# A nanobody against a bacterial DUF433 protein

The target is a bacterial DUF433 domain-containing protein, or possibly one domain of it. The site spans the helices and loops from Q35 to H56, plus a later stretch around L90 and Y94. All structures and outcomes here come from computer models, and none has been checked at the bench.

Target sequence: MERTKVKQRHPLIVKRRDICGGRPTIAGTRIKVSQIVLEYEHLGWTPDEIVRAHPHLTLSQIHAALAYYYDHPEEINEEMRESEELVESLKGEYAKRPTAEAV

Starting nanobody: EVQLVESGGGLVQAGGSLRLSCAASGFNVSISATTWYRQAPGKEREWVAAIYVGGVTDYADSVKGRFTISRDNSKNTVYLQMNSLKPEDTAVYYCNVIIPGRGRGALEYWGQGTQVTVSS

Here is the predicted structure of the unmutated complex.
């Protein structure tokens, strides 16, 4: 490999064979980039809300996962296809709930 | 309306087991991030375990190998199986859920808590 000064574009995202089948994950965790993207893009959660669901992660790590996704959308979208179908089905059931008054 | 009903707490000898339940109504637990927290007297609330949309689980180091979080979609309930209990596990355990809001954003709900007491 070359020894030139190449900036690491995604230093907080790793692919390790023994973690999640080698899928992109947040370094030092078993949390996949696709999990964060599911929550952000498909569940509509903000980064602050995602951190509340993942209390051992930082906003920096959440944004790193999203940055990786926007550089590799086809890779992550293919990985998520089954999960995306599940989420859309569940959101359909959720949308049929009796409407409470707006917050 | 969203409700969370926790149960399964109690008094148990060290080395024993308990299973906590977080029974949900008003939403499908499969679309939630469900987290167990605990708070012992005089300590800050501590994250214990979570189960995410898609079924991925995560655990605090202090409970790995002893506690198991699971979800039963047919009963709309999330469980925390606690084995090899220690006196330091004594706390009020709280169920927390985060679900999608209407439009963008999320809604967060807490249960009232259930006491777990582990005697030596």
């Amino acid at each position: 490999m070359e020894r030139t000064k190449v900036k690491q574009r995604h230093p907080l995202i790793v692919k390790r064979r023994d973690i999640c089948g080698g899928r992109p994950t947040i370094a030092g965790t078993r949390i996949k980039v696709s999990q964060i993207v599911l929550e952000y893009e498909h569940l509509g959660w903000t980064p602050d809300e995602i951190v509340r669901a993942h209390p051992h992660l930082t906003l920096s790590q959440i944004h790193a996962a999203l940055a990786y996704y926007y550089d590799h959308p086809e890779e992550i979208n293919e990985e998520m296809r089954e999960s995306e179908e599940l989420v859309e089905s569940l959101k359909g059931e959720y949308a049929k709930r009796p409407t409470a008054e707006a917050v | 309306e969203v409700q969370l009903v926790e149960s399964g707490g109690g008094l148990v000898q060290a080395g024993g087991s308990l299973r906590l339940s977080c029974a949900a109504s008003g939403f499908n637990v499969s679309i939630s991030a469900t987290t167990w927290y605990r708070q012992a007297p005089g300590k800050e609330r501590e994250w214990v375990a979570a189960i995410y949309v898609g079924g991925v689980t995560d655990y605090a180091d202090s409970v790995k190998g002893r506690f198991t979080i699971s979800r039963d979609n047919s009963k709309n309930t999330v469980y925390l199986q606690m084995n090899s209990l220690k006196p330091e596990d004594t706390a009020v355990y709280y169920c927390n859920v985060i679900i999608p809001g209407r439009g963008r954003g999320a809604l967060e709900y807490w249960g009232q808590g259930t006491q777990v007491t582990v005697s030596s």

Residues are numbered sequentially along each chain, without an antibody numbering scheme. Each trial mutates the template, meaning the best design so far. Mutations always refer to the binder, whose binding loops are CDR1, CDR2 and CDR3.

## The outer loops, CDR1 and CDR3

Problem 1. Binder S30 in CDR1 grazes target L90. In CDR3, R102 has no steady partner, while A106 lies against target W45 and E49 and hydrogen-bonds to E49 through its backbone. What do S30M, R102Y and A106Y do?

Solution. The variant is expected to be a stronger binder and becomes the template. M30 packs against target L90 and E93. Y102 meets target G44, Y94 and R97, with a backbone hydrogen bond to E49, and Y106 packs against and hydrogen-bonds to target R52. Added buried surface may explain the gain, but the pose also shifts, and no single mutation can take the credit.

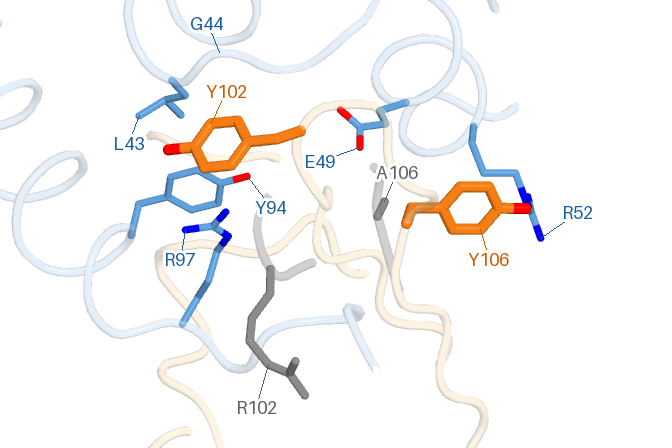
R102Y and A106Y near target E49, R52 and Y94, with the old binder overlaid on the new pose (old side chains gray, new orange, target blue). Dashes in these pictures mark polar contacts in a single prediction; some don't hold up in repeat predictions, and the text doesn't count them.

## Around target R52 and the histidine loop

Problem 2. Binder Y52 in CDR2 rests on target I31 and H54, and E108 in CDR3 forms a salt bridge with target R52. How does Y52Q with E108W fare?

Solution. A much weaker binder is expected, and the model cannot place it reliably. Tryptophan has no negative charge to offer target R52, so the lost salt bridge is a plausible cause.

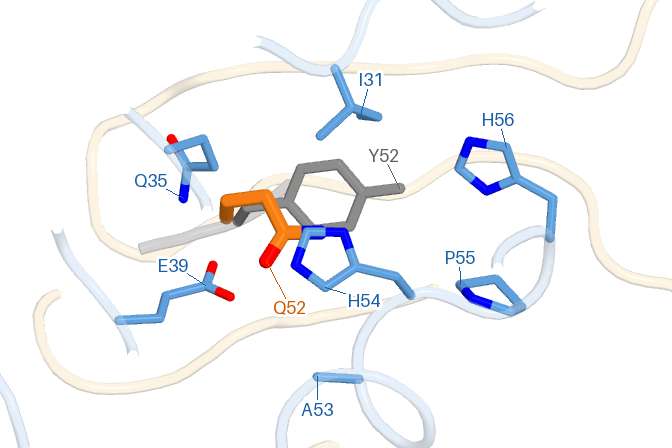
Y52Q overlaid on the template's pose, near target I31, A53 and H54.

Problem 3. Binder A33 in CDR1 touches target A53, and E108 pairs with target R52. What follows from A33V and E108K?

Solution. This variant is also expected to be far weaker, with no dependable pose. Lysine would put a positive charge beside the target's arginine. Both trials that remove E108 fare badly, which suggests the bridge matters, though each includes another mutation.

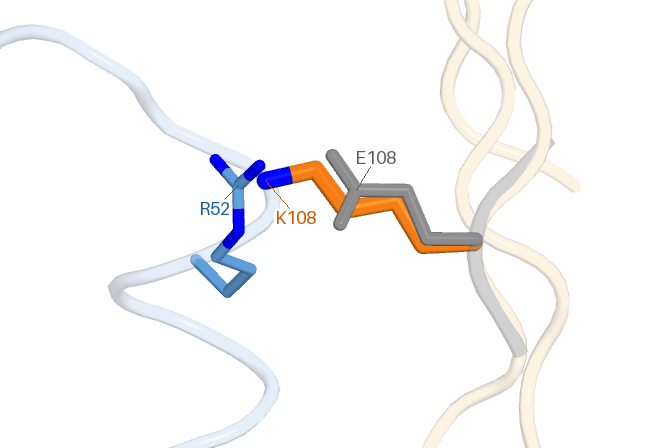
E108K overlaid on the template's pose, beside target R52.

Problem 4. In CDR3, I98 packs against target R52 and A53, and L107 against target P98 and A100. What is the effect of I98V and L107T?

Solution. Expected binding is about the same, so the template stays. V98 keeps both partners despite being one carbon shorter. T107 makes no lasting contact, and binder Y102 and G103 lose backbone hydrogen bonds to target E49. The contacts do not explain why these losses cost so little.

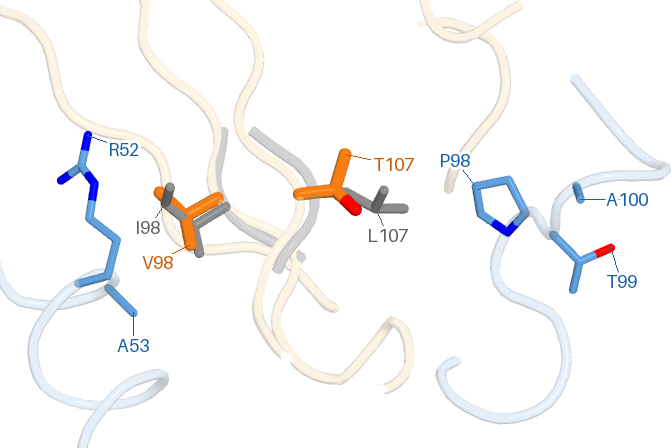
I98V and L107T with target R52, A53, P98 and A100.

## CDR2 and the middle of CDR3

Problem 5. Binder Y52 lies against target I31 and H54. P100 in CDR3 packs against target W45 and E49, and its backbone hydrogen-bonds to Y94. What happens with Y52K and P100L?

Solution. The pair is expected to make a much weaker binder, and its placement is uncertain. Lysine may be a poor neighbor for the target's histidines, or leucine may crowd the middle of CDR3.

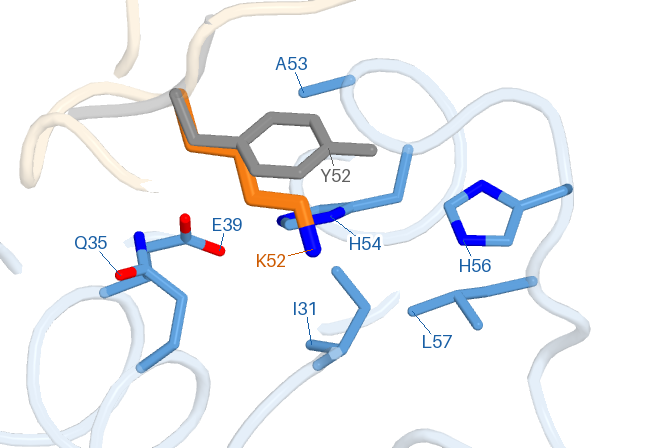
Y52K overlaid on the template's pose, near target I31, H54 and H56.

Problem 6. The same binder residues, Y52 by target H54 and P100 by target W45 and E49, now undergo Y52W and P100E. What is the result?

Solution. Far weaker binding is expected, again without a trustworthy pose. Glutamate would bring a negative charge toward target E49, and tryptophan needs more room than tyrosine. Either could be responsible.

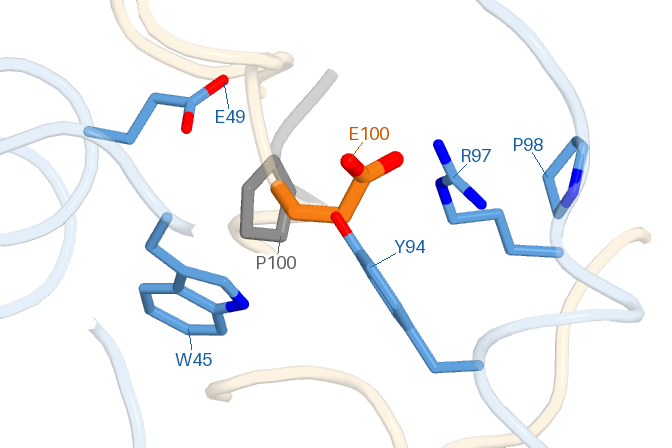
P100E overlaid on the template's pose, near target W45, E49 and Y94.

## Partners of the late helix and the histidine loop

Problem 7. Binder I31 in CDR1 contacts target E93, Y94 and R97, while D58 in CDR2 hydrogen-bonds to target H56. How do I31W and D58K change things?

Solution. The variant is expected to be a far weaker binder, and no convincing complex emerges. Tryptophan may be too bulky against the helix, and lysine cannot accept a hydrogen bond from histidine as aspartate can.

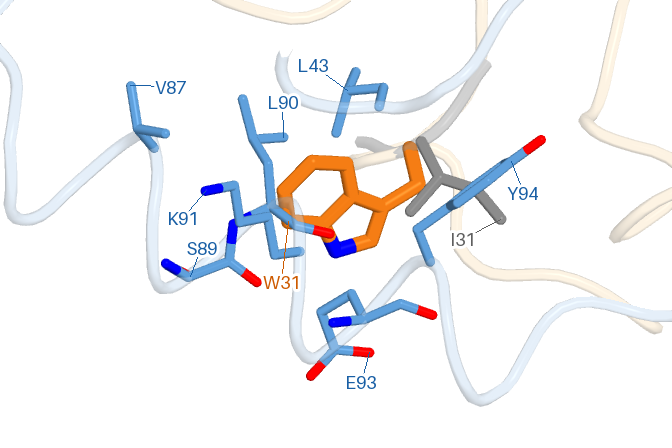
I31W overlaid on the template's pose, near target L90, E93 and Y94.

Problem 8. Binder Y52 touches target I31 and H54. Y102 lies against target G44, Y94 and R97, with a backbone bond to E49. What comes of Y52R and Y102T?

Solution. Binding is expected to be much weaker, and the pose is unreliable. As with lysine, a long, positive side chain may not suit position 52, although the accompanying mutation leaves the cause open.

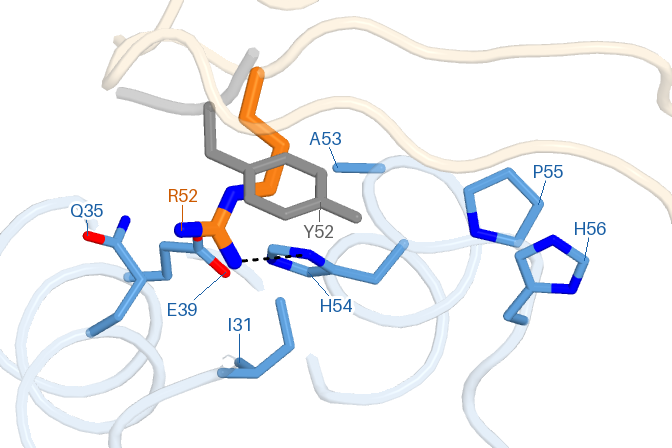
Y52R near target I31, H54 and H56.

## Contacts with target Q35, R52 and P98

Problem 9. Binder V56 in CDR2 touches target Q35, and Y106 packs against and hydrogen-bonds to target R52. What do V56I and Y106Q do?

Solution. A weaker binder is expected. I56 still touches Q35, and Q106 lies against target E49 and R52 without the hydrogen bond. Binder D58 also loses its bond to target H56, and Y102 its backbone bond to E49. These scattered losses may together explain the decline.

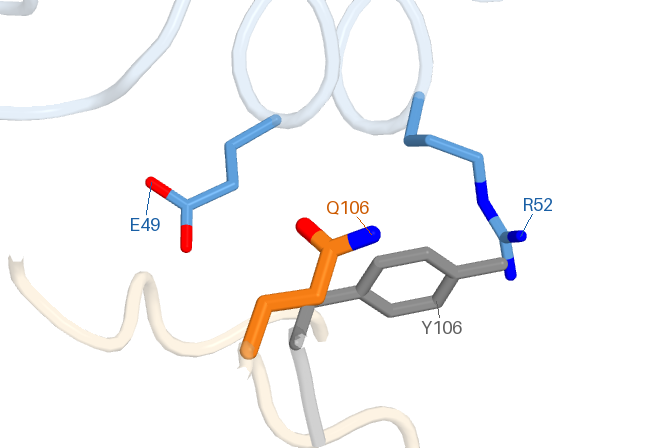
Y106Q beside target E49 and R52.

Problem 10. Binder F27 in CDR1 rests on target P98, and P100 contacts target W45, E49 and Y94. How do F27Y and P100V fare?

Solution. This design is expected to be far weaker and cannot be positioned with confidence. Valine branches close to the backbone and might distort CDR3, but the added hydroxyl at position 27 could also contribute.

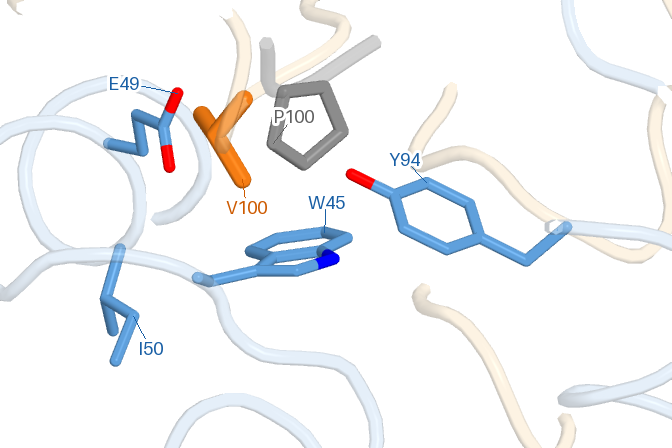
P100V overlaid on the template's pose, near target W45, E49 and Y94.

## The surface around target E49 and Y94

Problem 11. Binder D58 hydrogen-bonds to target H56. P100 packs against target W45 and E49, with a backbone bond to Y94. What is the effect of D58E and P100G?

Solution. Together they are expected to give a stronger binder, which becomes the template. E58 now lies against target I31. G100 gives up the proline's packing but forms backbone hydrogen bonds to both target Y94 and R97, and binder I99 gains contact with Y94. Glycine's flexibility may let the loop settle closer, though E58 could share the credit.

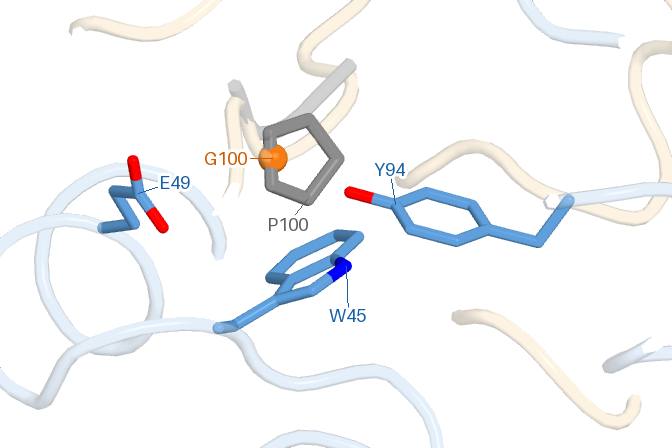
P100G with target W45, E49 and Y94.

Problem 12. Binder I31 contacts target E93, Y94 and R97. Y102 now touches target G44 and keeps its backbone bond to E49. What follows from I31L and Y102S?

Solution. The variant is expected to be an equally good binder, roughly speaking, and is not carried forward. L31 keeps the same partners and adds a backbone hydrogen bond to target Y94, while S102 only brushes target E49 and R97. Some other contacts disappear, including the bond from binder N28 to target E93. Gains and losses may cancel, and the ring at 102 seems dispensable here.

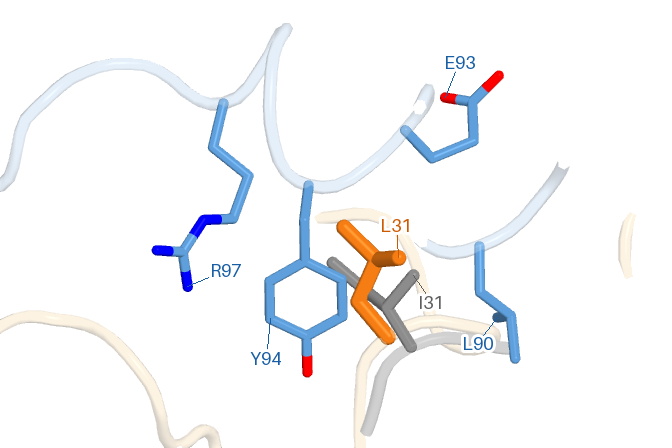
L31, from the mutation I31L, beside target L90, E93, Y94 and R97.

Problem 13. Binder T35 in CDR1 grazes target A53 and P55, and the G100 backbone bonds to target Y94 and R97. What happens with T35S and G100H?

Solution. Expect a weaker binder. S35 has no steady partner, whereas H100 packs against target G44, W45, E49 and Y94 and hydrogen-bonds to E49 and the G44 backbone. However, glycine's backbone bonds vanish, as does the packing of binder I99 against target Y94 and R97. The larger side chain may gain its contacts at the expense of the loop's fit.

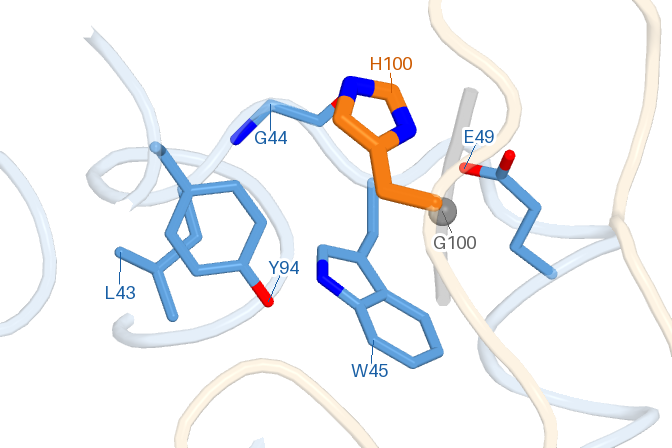
G100H among target G44, W45, E49 and Y94.

Problem 14. Binder N28 in CDR1 hydrogen-bonds to target E93, and G100 to target Y94 and R97. Y106 lies against target E49 and R52, bonding to the latter. What do N28D, G100P and Y106R do?

Solution. The result is expected to be a much weaker binder. D28 places a negative charge near target E93, and R106 finds no steady contact, perhaps repelled by target R52. P100 regains its old packing but lacks the bond to target R97. The like charges probably add to the damage.

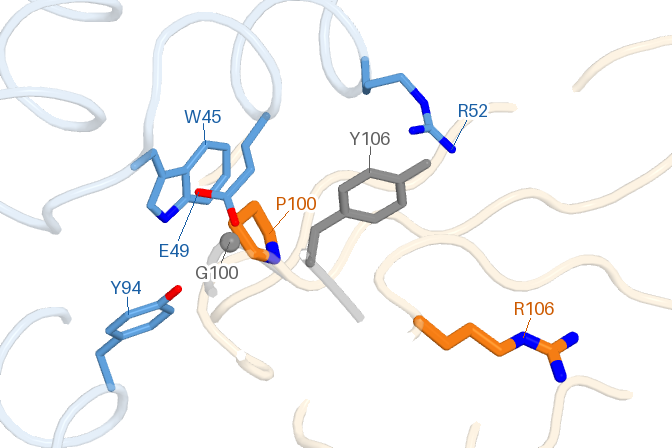
G100P and Y106R with target W45, E49, R52 and Y94.

Problem 15. Binder N28 bonds to target E93, and G100 to target Y94 and R97. How do N28T and G100P compare with the template?

Solution. Weaker binding is expected, though the drop is smaller than in the previous trial. T28 preserves the bond to E93. P100 again touches target W45, E49 and Y94 without bonding to R97, and binder I99 loses contact with Y94. This points to proline as the likelier cause, without isolating it.

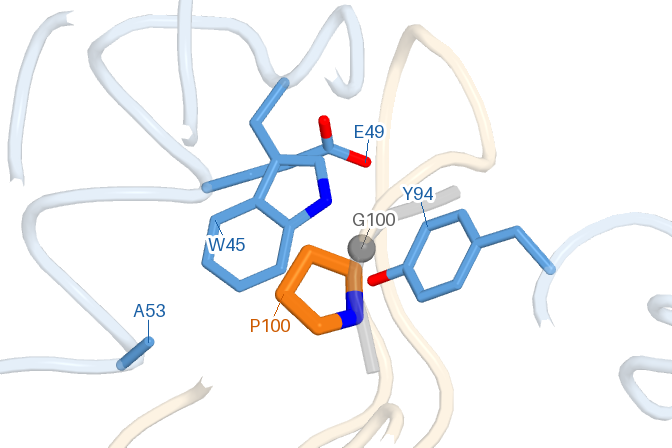
G100P near target W45, E49 and Y94.

## The hydrophobic patch and its neighbors

Problem 16. Binder V53 in CDR2 packs against target L43, W45 and L90, with a backbone bond to Q35. I98 touches target R52 and A53, and L107 target P98 and A100. What comes of V53Y, I98A and L107Y?

Solution. A far weaker binder is expected, with no reliable pose. Tyrosine may overfill the hydrophobic space that valine occupies, and alanine may leave a gap at 98, but the three effects cannot be separated.

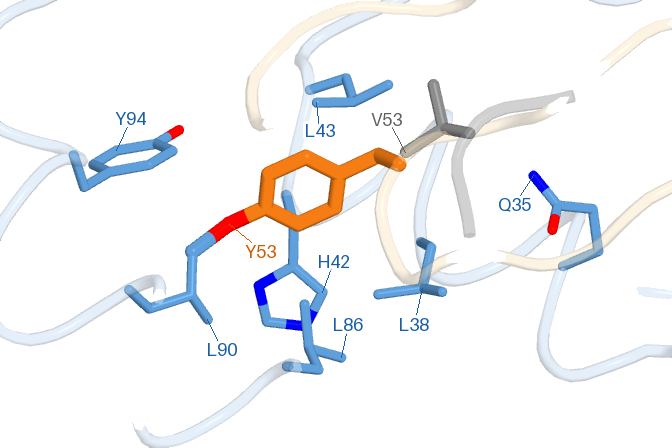
V53Y near target Q35, L38, L43 and L90.

Problem 17. Binder Y52 rests on target I31 and H54, and Y106 contacts target E49 and R52, hydrogen-bonding to R52. What is the effect of Y52Q and Y106A?

Solution. The variant is expected to be a stronger binder and becomes the template. Q52 keeps contact with target H54 and hydrogen-bonds to the target A53 backbone, while binder E58 gains a bond to H54. A106, the starting residue, packs against target E49 and bonds to it through its backbone. The smaller side chains may allow a closer fit. Y52Q also appeared in trial 2, which suggests that E108W or the earlier template lay behind that result.

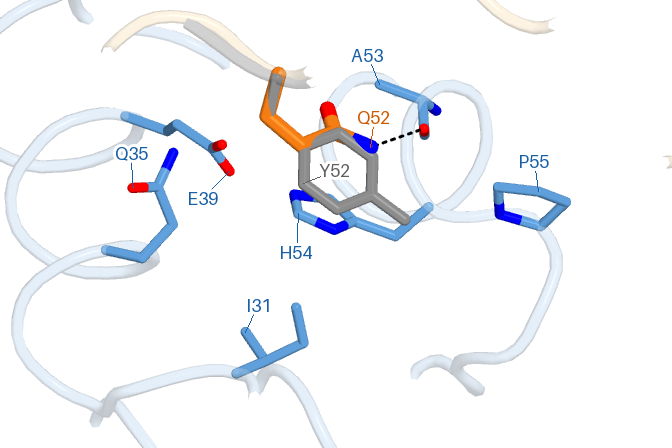
Y52Q near target I31, A53 and H54.

## What this target wants

The best design comes from trial 17 and carries S30M, Y52Q, D58E, P100G and R102Y. It has a confidently modelled interface and is expected to be a much stronger binder than the starting nanobody.

Final sequence: EVQLVESGGGLVQAGGSLRLSCAASGFNVMISATTWYRQAPGKEREWVAAIQVGGVTEYADSVKGRFTISRDNSKNTVYLQMNSLKPEDTAVYYCNVIIGGYGRGALEYWGQGTQVTVSS

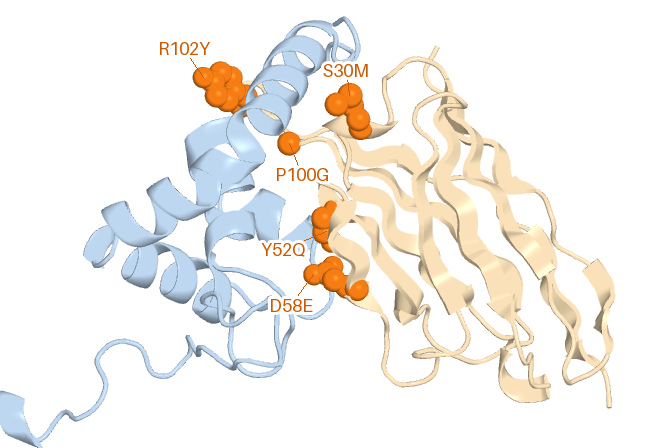
The final complex, with the target pale blue, the binder pale orange and side chains that differ from the start as orange spheres.

The predictions favor medium-sized hydrophobic side chains on the target's helices and adjoining loops: binder M30 at target L90, isoleucine or leucine at 31 against Y94, V53 against L43, W45 and L90, and isoleucine or valine at 98 beside R52. Binder W47 covers target P55 and H56, while F27 and L107 meet P98.

Among polar contacts, they favor binder E108 opposite target R52, Q52 and E58 at the histidine loop, and a neutral hydrogen-bonding residue at 28 facing E93. In CDR3, small residues such as G100, G101, G105 and A106 appear to let the backbone bond to target E49, Y94 and R97.

The predictions disfavor like charges near target E49, R52 and E93, positive residues at binder positions 52 and 58, large aromatics at 31 and 53, and anything larger than glycine at 100. Because every trial combines mutations, these preferences remain inferences.